The target, a CheY-like chemotaxis protein from Flavobacteriales: MSYHRILQIDDDSDDCELFLEALEAVSTVNYTAIYNPIEALRKLLQKEIEPDIIFLDLNMPIMSGIEFLTEIKKDIKLREIPIIIYSTSQLEDIIREAKEYGAQDFISKPNNFNELKNILKQYVVAD

The starting design, a minibinder of 63 residues: HPRTPAEREERKAELRREFEEVRGKLQVFMANHDLRNLSPGQEAYLGELIDAADRLMDEYKAL

The two are predicted to dock like this:
């Protein structure tokens, strides 16, 4: 399945800029970045944004990605949106925990731009 | 007048304490209100807390 309305929740604006550059290189999908997870949660609950997939960072001081997963899964409609963890961590225990809290997949942030583009193609380019 | 390493660490500690205070207020707010249906006053208060947290984080990262 290919996705068309991407939401990235990540408090690191440089990571969001790089993600968008890679995404634009491989697709023309709709993209929204929100740096504050509580703002993202409010906008989702109030239907101000309606993504079909979310890329979520784990390490956000105001509300961690795990805390965000917990909150979003309380809503019957929002829990259906696939959430992909996009984080610097490579620890197996953290990956397992994220999936137990309802993340559909876990991506460790890659070190190079071509790798990022190849990863994003899997979500936004139909086979 | 640049801060010494000790002054920088002291300011970081202050910022962490202030940030945790704001984070606690956000947690209380979220526990007591339905984010789907906020009054204009509740929206404004939530916005003020988010803005405060963002300013504290920005200063922390700059140190």
């Amino acid at each position: 399945m290919s996705y068309h309305r991407i939401l990235q929740i990540d408090d690191d604006s440089d990571d969001c800029e790089l993600f968008l550059e890679a995404l634009e290189a491989v697709s023309t999908v709709n993209y929204t970045a929100i740096y504050n997870p509580i703002e993202a949660l409010r906008k989702l609950l109030q239907k101000e944004i309606e993504p079909d997939i979310i890329f979520l960072d784990l390490n956000m001081p105001i509300m961690s990605g795990i805390e965000f997963l917990t909150e979003i899964k309380k809503d019957i409609k929002l829990r259906e949106i696939p959430i992909i963890i996009y984080s610097t961590s490579q620890l197996e225990d953290i990956i397992r925990e994220a999936k137990e809290y309802g993340a559909q997949d876990f991506i460790s942030k890659p070190n190079n731009f071509n790798e990022l583009k190849n990863i994003l193609k899997q979500y936004v380019v139909a086979d | 007048h640049p801060r010494t390493p000790a002054e920088r660490e002291e300011r970081k500690a202050e910022l962490r304490r202030e940030f945790e205070e704001v984070r606690g207020k956000l947690q209380v707010f979220m526990a007591n209100h339905d984010l789907r249906n906020l009054s204009p006053g509740q929206e404004a208060y939530l916005g003020e807390l988010i803005d405060a947290a963002d300013r504290l984080m920005d200063e922390y990262k700059a140190l």

The site on the target had two neighbouring nonpolar regions: a helix carrying I38, L41 and L45, and a loop carrying P61, I62 and M63. Around them lay polar and charged residues, including D11, N36, R42, Q46, E67 and D75. The binder met this surface with two helices and their connecting loop. Its first helix supplied F19, R23, L26 and M30, its loop L35 and R36, and its second helix E43, A53, M57 and K61.

All structures and outcomes here are computed predictions, and none was checked by experiment. Each step mutated the best design so far, called the template, and was compared with it. Mutations always refer to the binder.

With L38F/E43Q, in step 1, the predicted association with the target deteriorated sharply. Binder E43 had formed a salt bridge with target R42 and a hydrogen bond to target Q46, whereas the neutral glutamine only grazed Q46. In the binder's loop, L38 had lightly touched both residues, and the phenylalanine brushed Q46 alone. Binder M30 also came away from target I38. The lost salt bridge was a tempting explanation, but this step could not separate the two mutations.

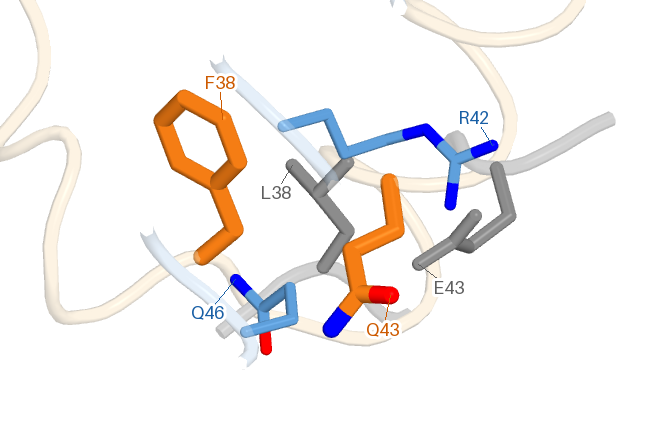
E43Q and L38F beside target R42 and Q46, with old side chains in gray, new ones in orange and target residues in blue. These views use one predicted model apiece and draw its polar contacts as dashes; the text goes by what most predictions agree on, which may be fewer bonds.

In step 2, R23L/R36V reduced predicted binding relative to the template. Binder R23 had hydrogen-bonded to the backbone of target P61 and I62 and paired with target E67; leucine, which can do neither, merely skimmed target M63. Binder R36 had rested on target L45 and paired with D75, while valine lay against target Q46 and K47. The binder shifted on the site, and its new contacts apparently did not make up for two lost charge pairs.

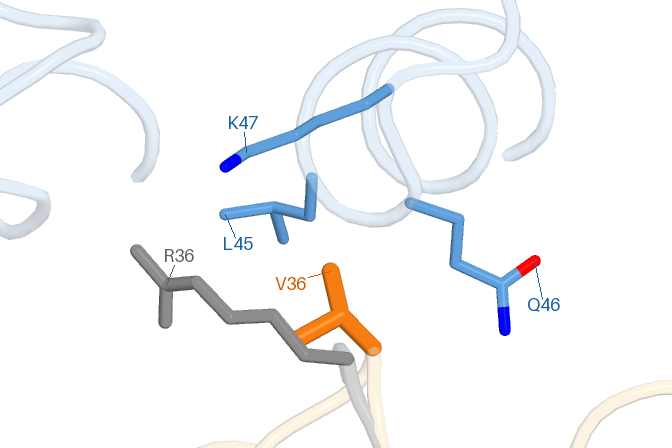
R36V with target L45, Q46 and K47, the old binder laid onto the new pose.

R23V/E43K, in step 3, likely made a much poorer binder than the template. The variant could not be placed on the target with confidence, so there were no new contacts to inspect. Valine removed the polar group of binder R23, and lysine put a positive charge where binder E43 had faced the positive target R42. Either could have contributed.

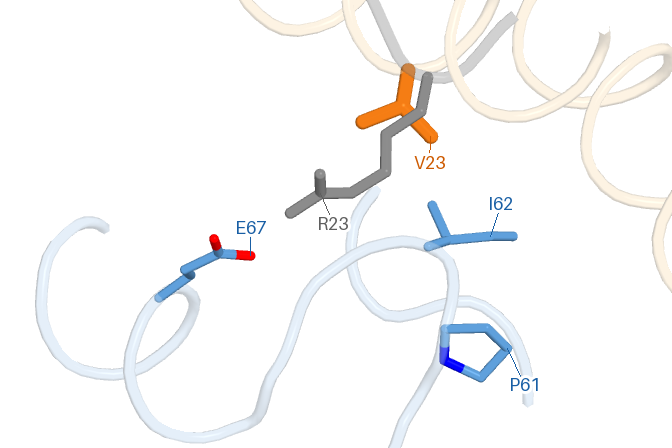
R23V with target P61, I62 and E67.

Step 4 evaluated K61G, and the predicted verdict was neutral. Binder K61 had formed a salt bridge with target D11, and glycine made no lasting contact. That pair therefore seemed dispensable, perhaps because a flexible lysine near the end of a chain gains little by trading water for a charged partner. The template was kept.

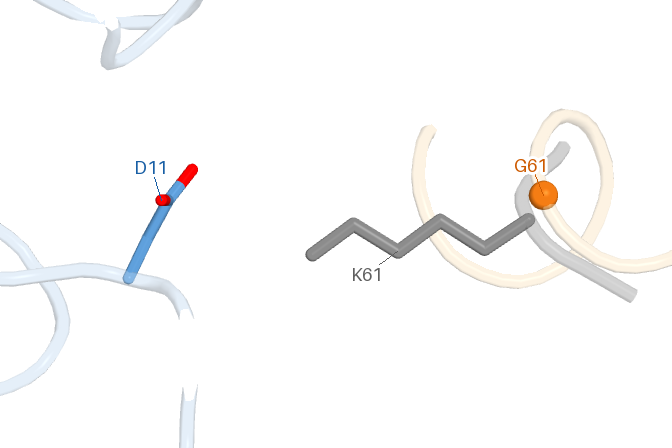
K61G with target D11.

In step 5, R23A/D54Y against the template gave the template a large advantage in predicted binding. No reliable bound arrangement emerged. Alanine could not replace the bonds from binder R23 to the target loop and E67, and tyrosine added bulk where binder D54 had only just reached target N36. Losing the arginine was a plausible cause, though the tyrosine could not be excluded.

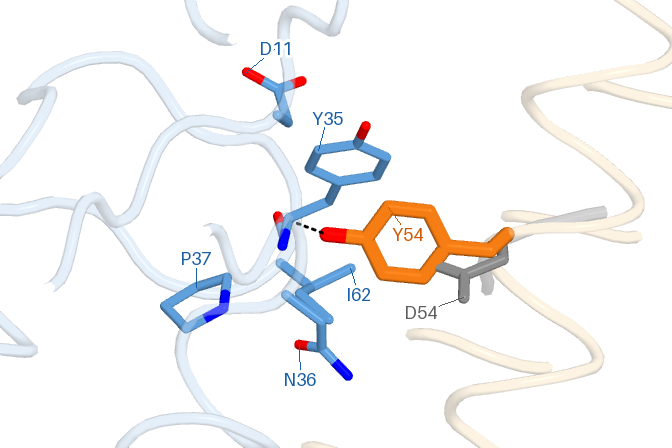
D54Y with target D11, Y35, N36, P37 and I62.

The binder bearing R23V/R36M, in step 6, was predicted to underperform the template by a wide margin. Its position on the target was uncertain. Methionine can mimic the nonpolar stem of arginine, but neither new residue could pair with target E67 or D75. Every variant lacking binder R23 had fared poorly, which suggested an anchoring role, although each carried a second mutation.

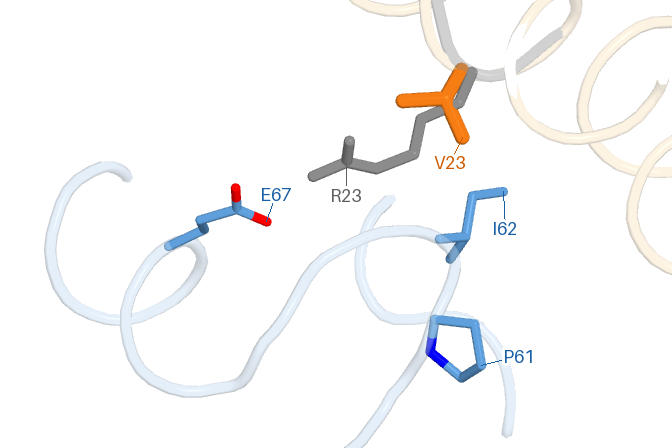
R23V with target P61, I62 and E67, the variant laid onto the earlier design's pose.

With L26A/K61R, in step 7, the modelled association weakened. Binder L26 had spanned target I38 and I62, linking the two nonpolar regions, and alanine scarcely reached I38. Binder R61 hydrogen-bonded to the backbone of target D11 in place of the salt bridge. Binder V22 and I50 picked up contacts, but R23 lost its bond to target I62. Since position 61 had tolerated glycine, the smaller side chain at 26 was the likelier cause.

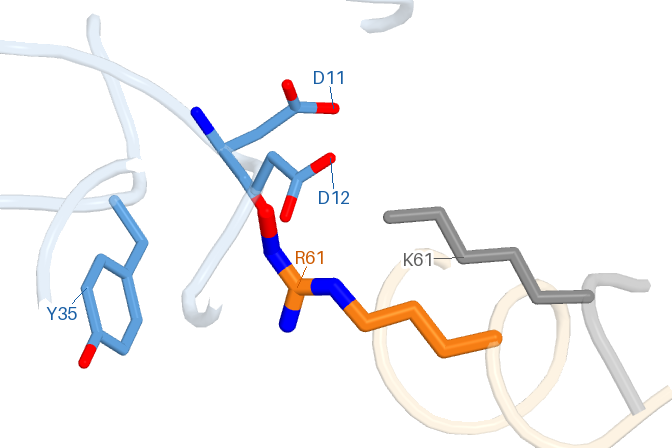
K61R with target D11, D12 and Y35.

In step 8, L38F alone greatly reduced predicted binding. The phenylalanine settled against target Q46, where leucine had made only glancing contact. Farther away, however, binder R23 lost its hydrogen bond to target P61, L26 left target I62, and M30 left target I38. A bulky ring in the loop may have disturbed the seating of the first helix. This mutation was also sufficient to account for a loss like that in step 1, leaving the effect of E43Q unknown.

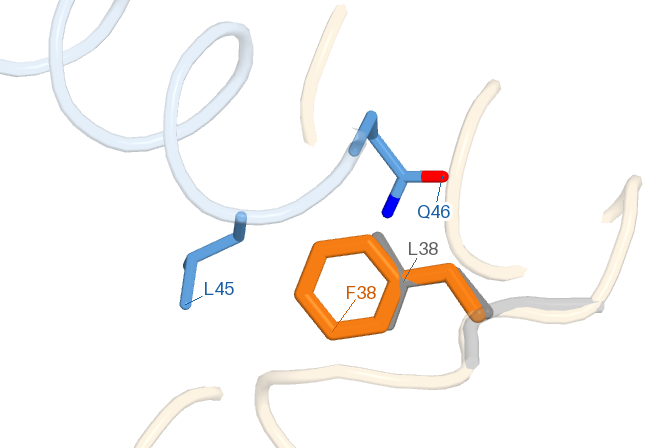
L38F with target L45 and Q46, the old binder laid onto the new pose.

R36N/L38T, in step 9, was expected to give a far poorer binder than the template. No trustworthy placement was found. Asparagine lacks the length and charge that had let binder R36 lie along target L45 and pair with D75, and threonine at 38 may have altered the shape of the binder's loop. Their shares of the loss were unresolved.

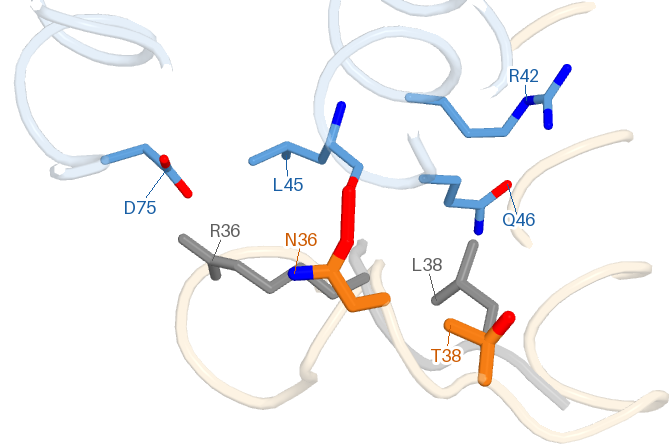
R36N and L38T with target R42, L45, Q46 and D75.

Step 10 evaluated L26I/Q27Y, and the predicted verdict was a gain. Isoleucine preserved the contacts of binder position 26 with target I38 and I62. Binder Q27 had had no consistent partner, whereas tyrosine hydrogen-bonded to target E67, although binder A53 loosened its contact with target I62. An added polar bond beside retained packing at 26 could explain the gain, but neither mutation was tried alone. This variant became the template.

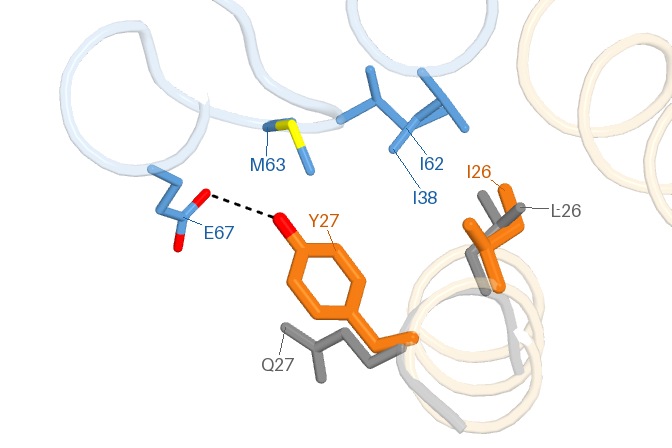
L26I and Q27Y with target I38, I62, M63 and E67.

In step 11, L35Q/L38N against the new template left the template far ahead in predicted binding. The variant had no dependable bound structure. Binder L35 had nestled against target L41 and L45, a hydrophobic patch poorly suited to an amide. Making both loop leucines polar probably removed that packing and may also have changed the loop's conformation.

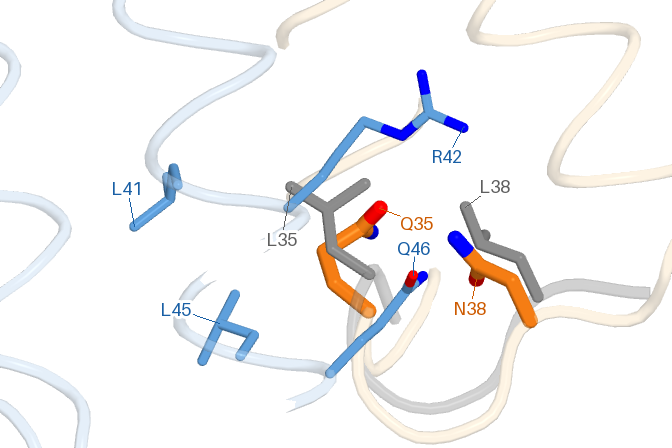
L35Q and L38N with target L41, R42, L45 and Q46.

The binder bearing E43N, in step 12, was predicted to outperform the template. Asparagine kept the hydrogen bond to target Q46 and gave up the salt bridge with target R42. As a single mutation, it indicated that this charge pair was unnecessary, though the contacts did not explain why the shorter, neutral residue did better. E43N was carried forward alongside L26I/Q27Y.

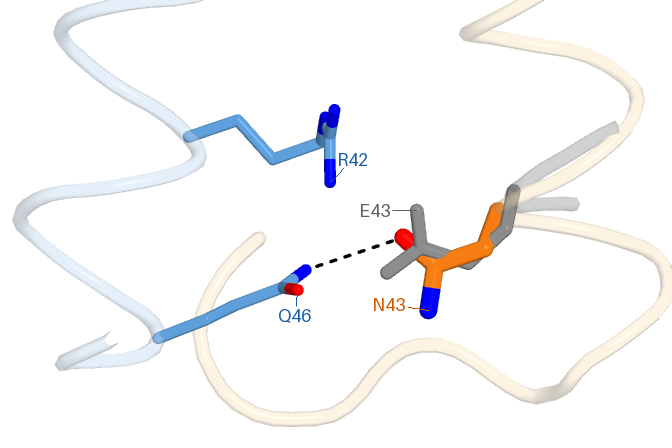
E43N with target R42 and Q46.

With Y27F/D54L, in step 13, the computed association deteriorated. Phenylalanine lay against target M63 and E67 but lacked the hydroxyl that had bonded to E67. Binder D54, which in this template hydrogen-bonded to target N36, became a leucine touching target I62. Binder F19 and R23 also lost contacts with target P61, as did binder I26 with target I38. Two hydrogen bonds had been exchanged for nonpolar contact, apparently a poor trade when made together.

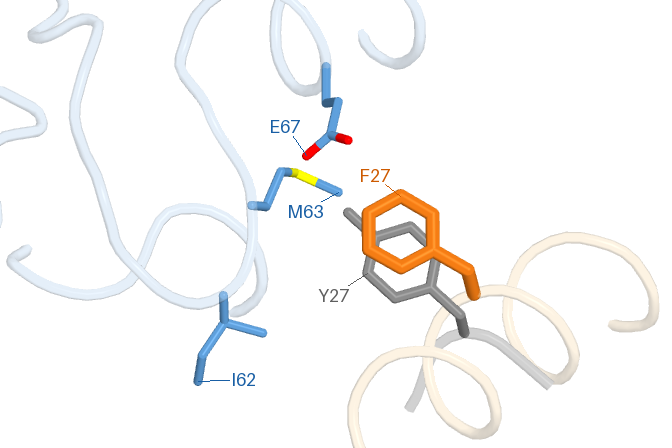
Y27F with target I62, M63 and E67.

In step 14, F19Y/K61I lowered predicted binding relative to the template. Tyrosine retained the packing of binder F19 on target P61 and I62 and added a hydrogen bond to the I62 backbone. Isoleucine lost both the salt bridge and the backbone hydrogen bond that binder K61 by then made to target D11. Because K61G had been neutral earlier, that loss was not a clear explanation. Taking the tyrosine hydroxyl out of water may also have cost more than its new bond returned.

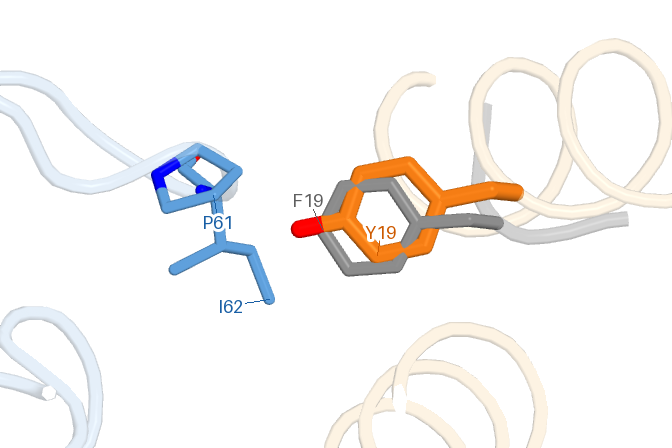
F19Y with target P61 and I62.

L46F/A53S, in step 15, was predicted to make a better binder than the template. Binder L46 had leaned on target R42, and the larger phenylalanine covered both R42 and target I38. Binder A53 had been barely within reach of target I62, whereas serine hydrogen-bonded to target N36. Both changes made chemical sense, with a ring on nonpolar surface and a small hydroxyl beside an amide, so either or both may have helped. The pair joined the template.

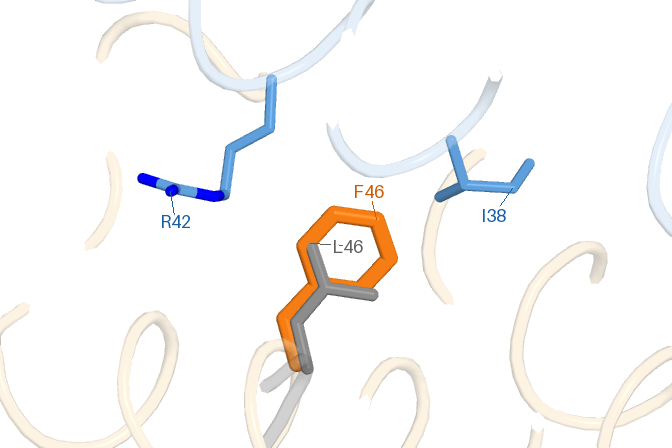
L46F with target I38 and R42.

Step 16 evaluated H1P/F19L, and the predicted verdict was neutral. Binder position 1 had no stable contact before or after. Leucine at 19 only brushed target I62, where phenylalanine had covered P61 and I62. Binder S53 gained packing against target I62, while binder M30 and L35 lost target I38 and L41, respectively. The ring at 19 thus seemed less essential than its contacts had suggested. Neither mutation was retained.

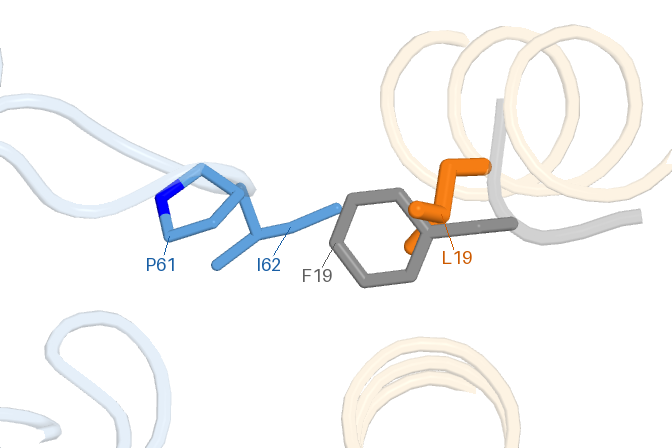
F19L with target P61 and I62.

In step 17, V28A/L56I against the template was a tie in predicted binding. Neither binder position engaged the target consistently, with the old side chains or the new. The result fitted modest substitutions outside the contact surface, and the template stayed unchanged.

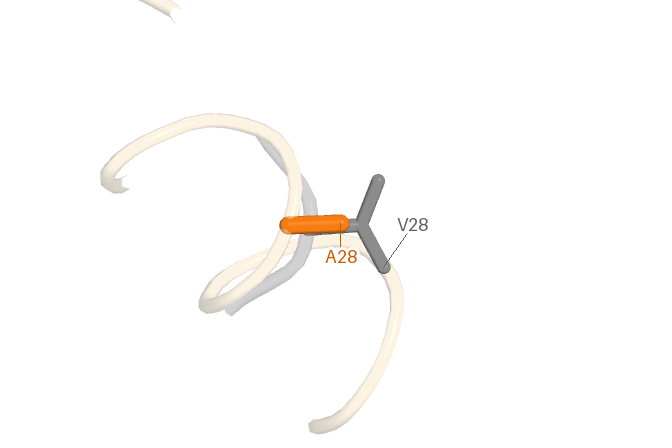
V28A, with no target residue near enough to be drawn.

The binder bearing L35F/K61R, in step 18, was predicted to fall far short of the template. Phenylalanine kept the backbone hydrogen bond to target Q46 but lay on target R42 and L45 instead of L41 and L45. Neighbouring binder R36 lost its packing on L45, while binder M30 gained contact with target E71. Binder R61 kept the salt bridge with target D11 but not the backbone bond. The ring probably fitted the leucine patch poorly, although K61R was never tried alone and could have contributed.

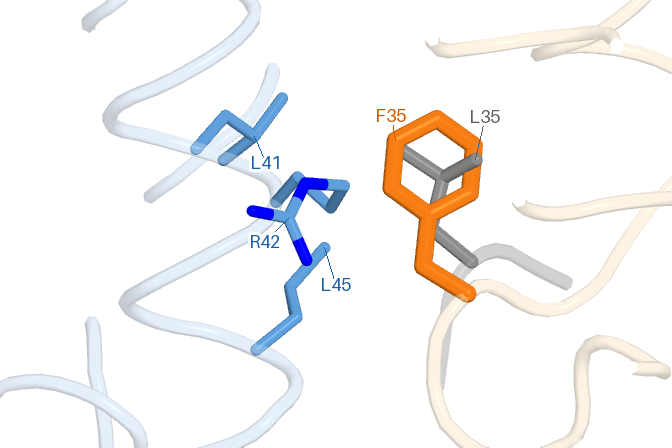
L35F with target L41, R42 and L45.

The best design was the template from step 15, which carried L26I/Q27Y/E43N/L46F/A53S and was predicted to bind far better than the starting design, with a confidently modelled interface.

Its sequence: HPRTPAEREERKAELRREFEEVRGKIYVFMANHDLRNLSPGQNAYFGELIDASDRLMDEYKAL

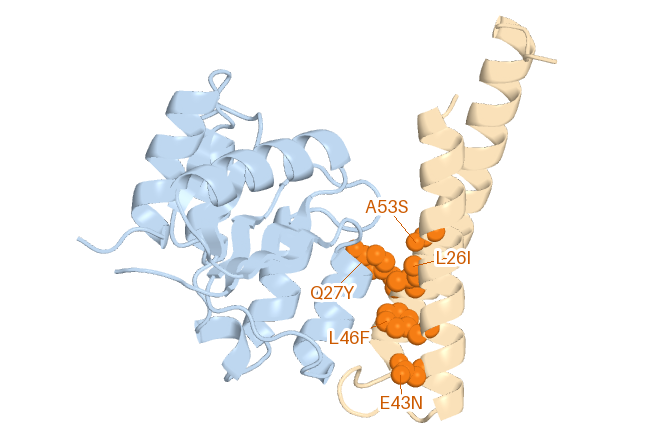
The whole final complex, with the target in pale blue, the binder in pale orange and the side chains that differ from the start as orange spheres.

For this target, the predictions favored a hydrophobic centre bordered by well-placed polar groups. Binder I26, M30, F46 and I50 gathered around target I38, with I26 and M30 also reaching target I62 and M63, and binder F19 and M57 covered target P61. Beside this centre, the favored binder residues were arginine at 23, bonding to the target loop backbone and E67, and tyrosine at 27, also bonding to E67. In the binder's loop they were leucine at 35 for target L41 and L45, and arginine at 36 for target L45 and D75. On the second helix they were short polar residues: asparagine at 43 for target Q46, and serine at 53 and aspartate at 54 for target N36.

The predictions argued against phenylalanine at binder position 38 and, on the weaker evidence of paired mutations, against replacing R23 or R36, shrinking residue 26 to alanine, making the loop leucines polar, enlarging L35, or making 27 and 54 nonpolar. Not every visible contact needed preserving: the ring of binder F19 and the salt bridge to target D11 could each be lost at little predicted cost, and a neutral amide at binder position 43 was favored over a salt bridge to target R42.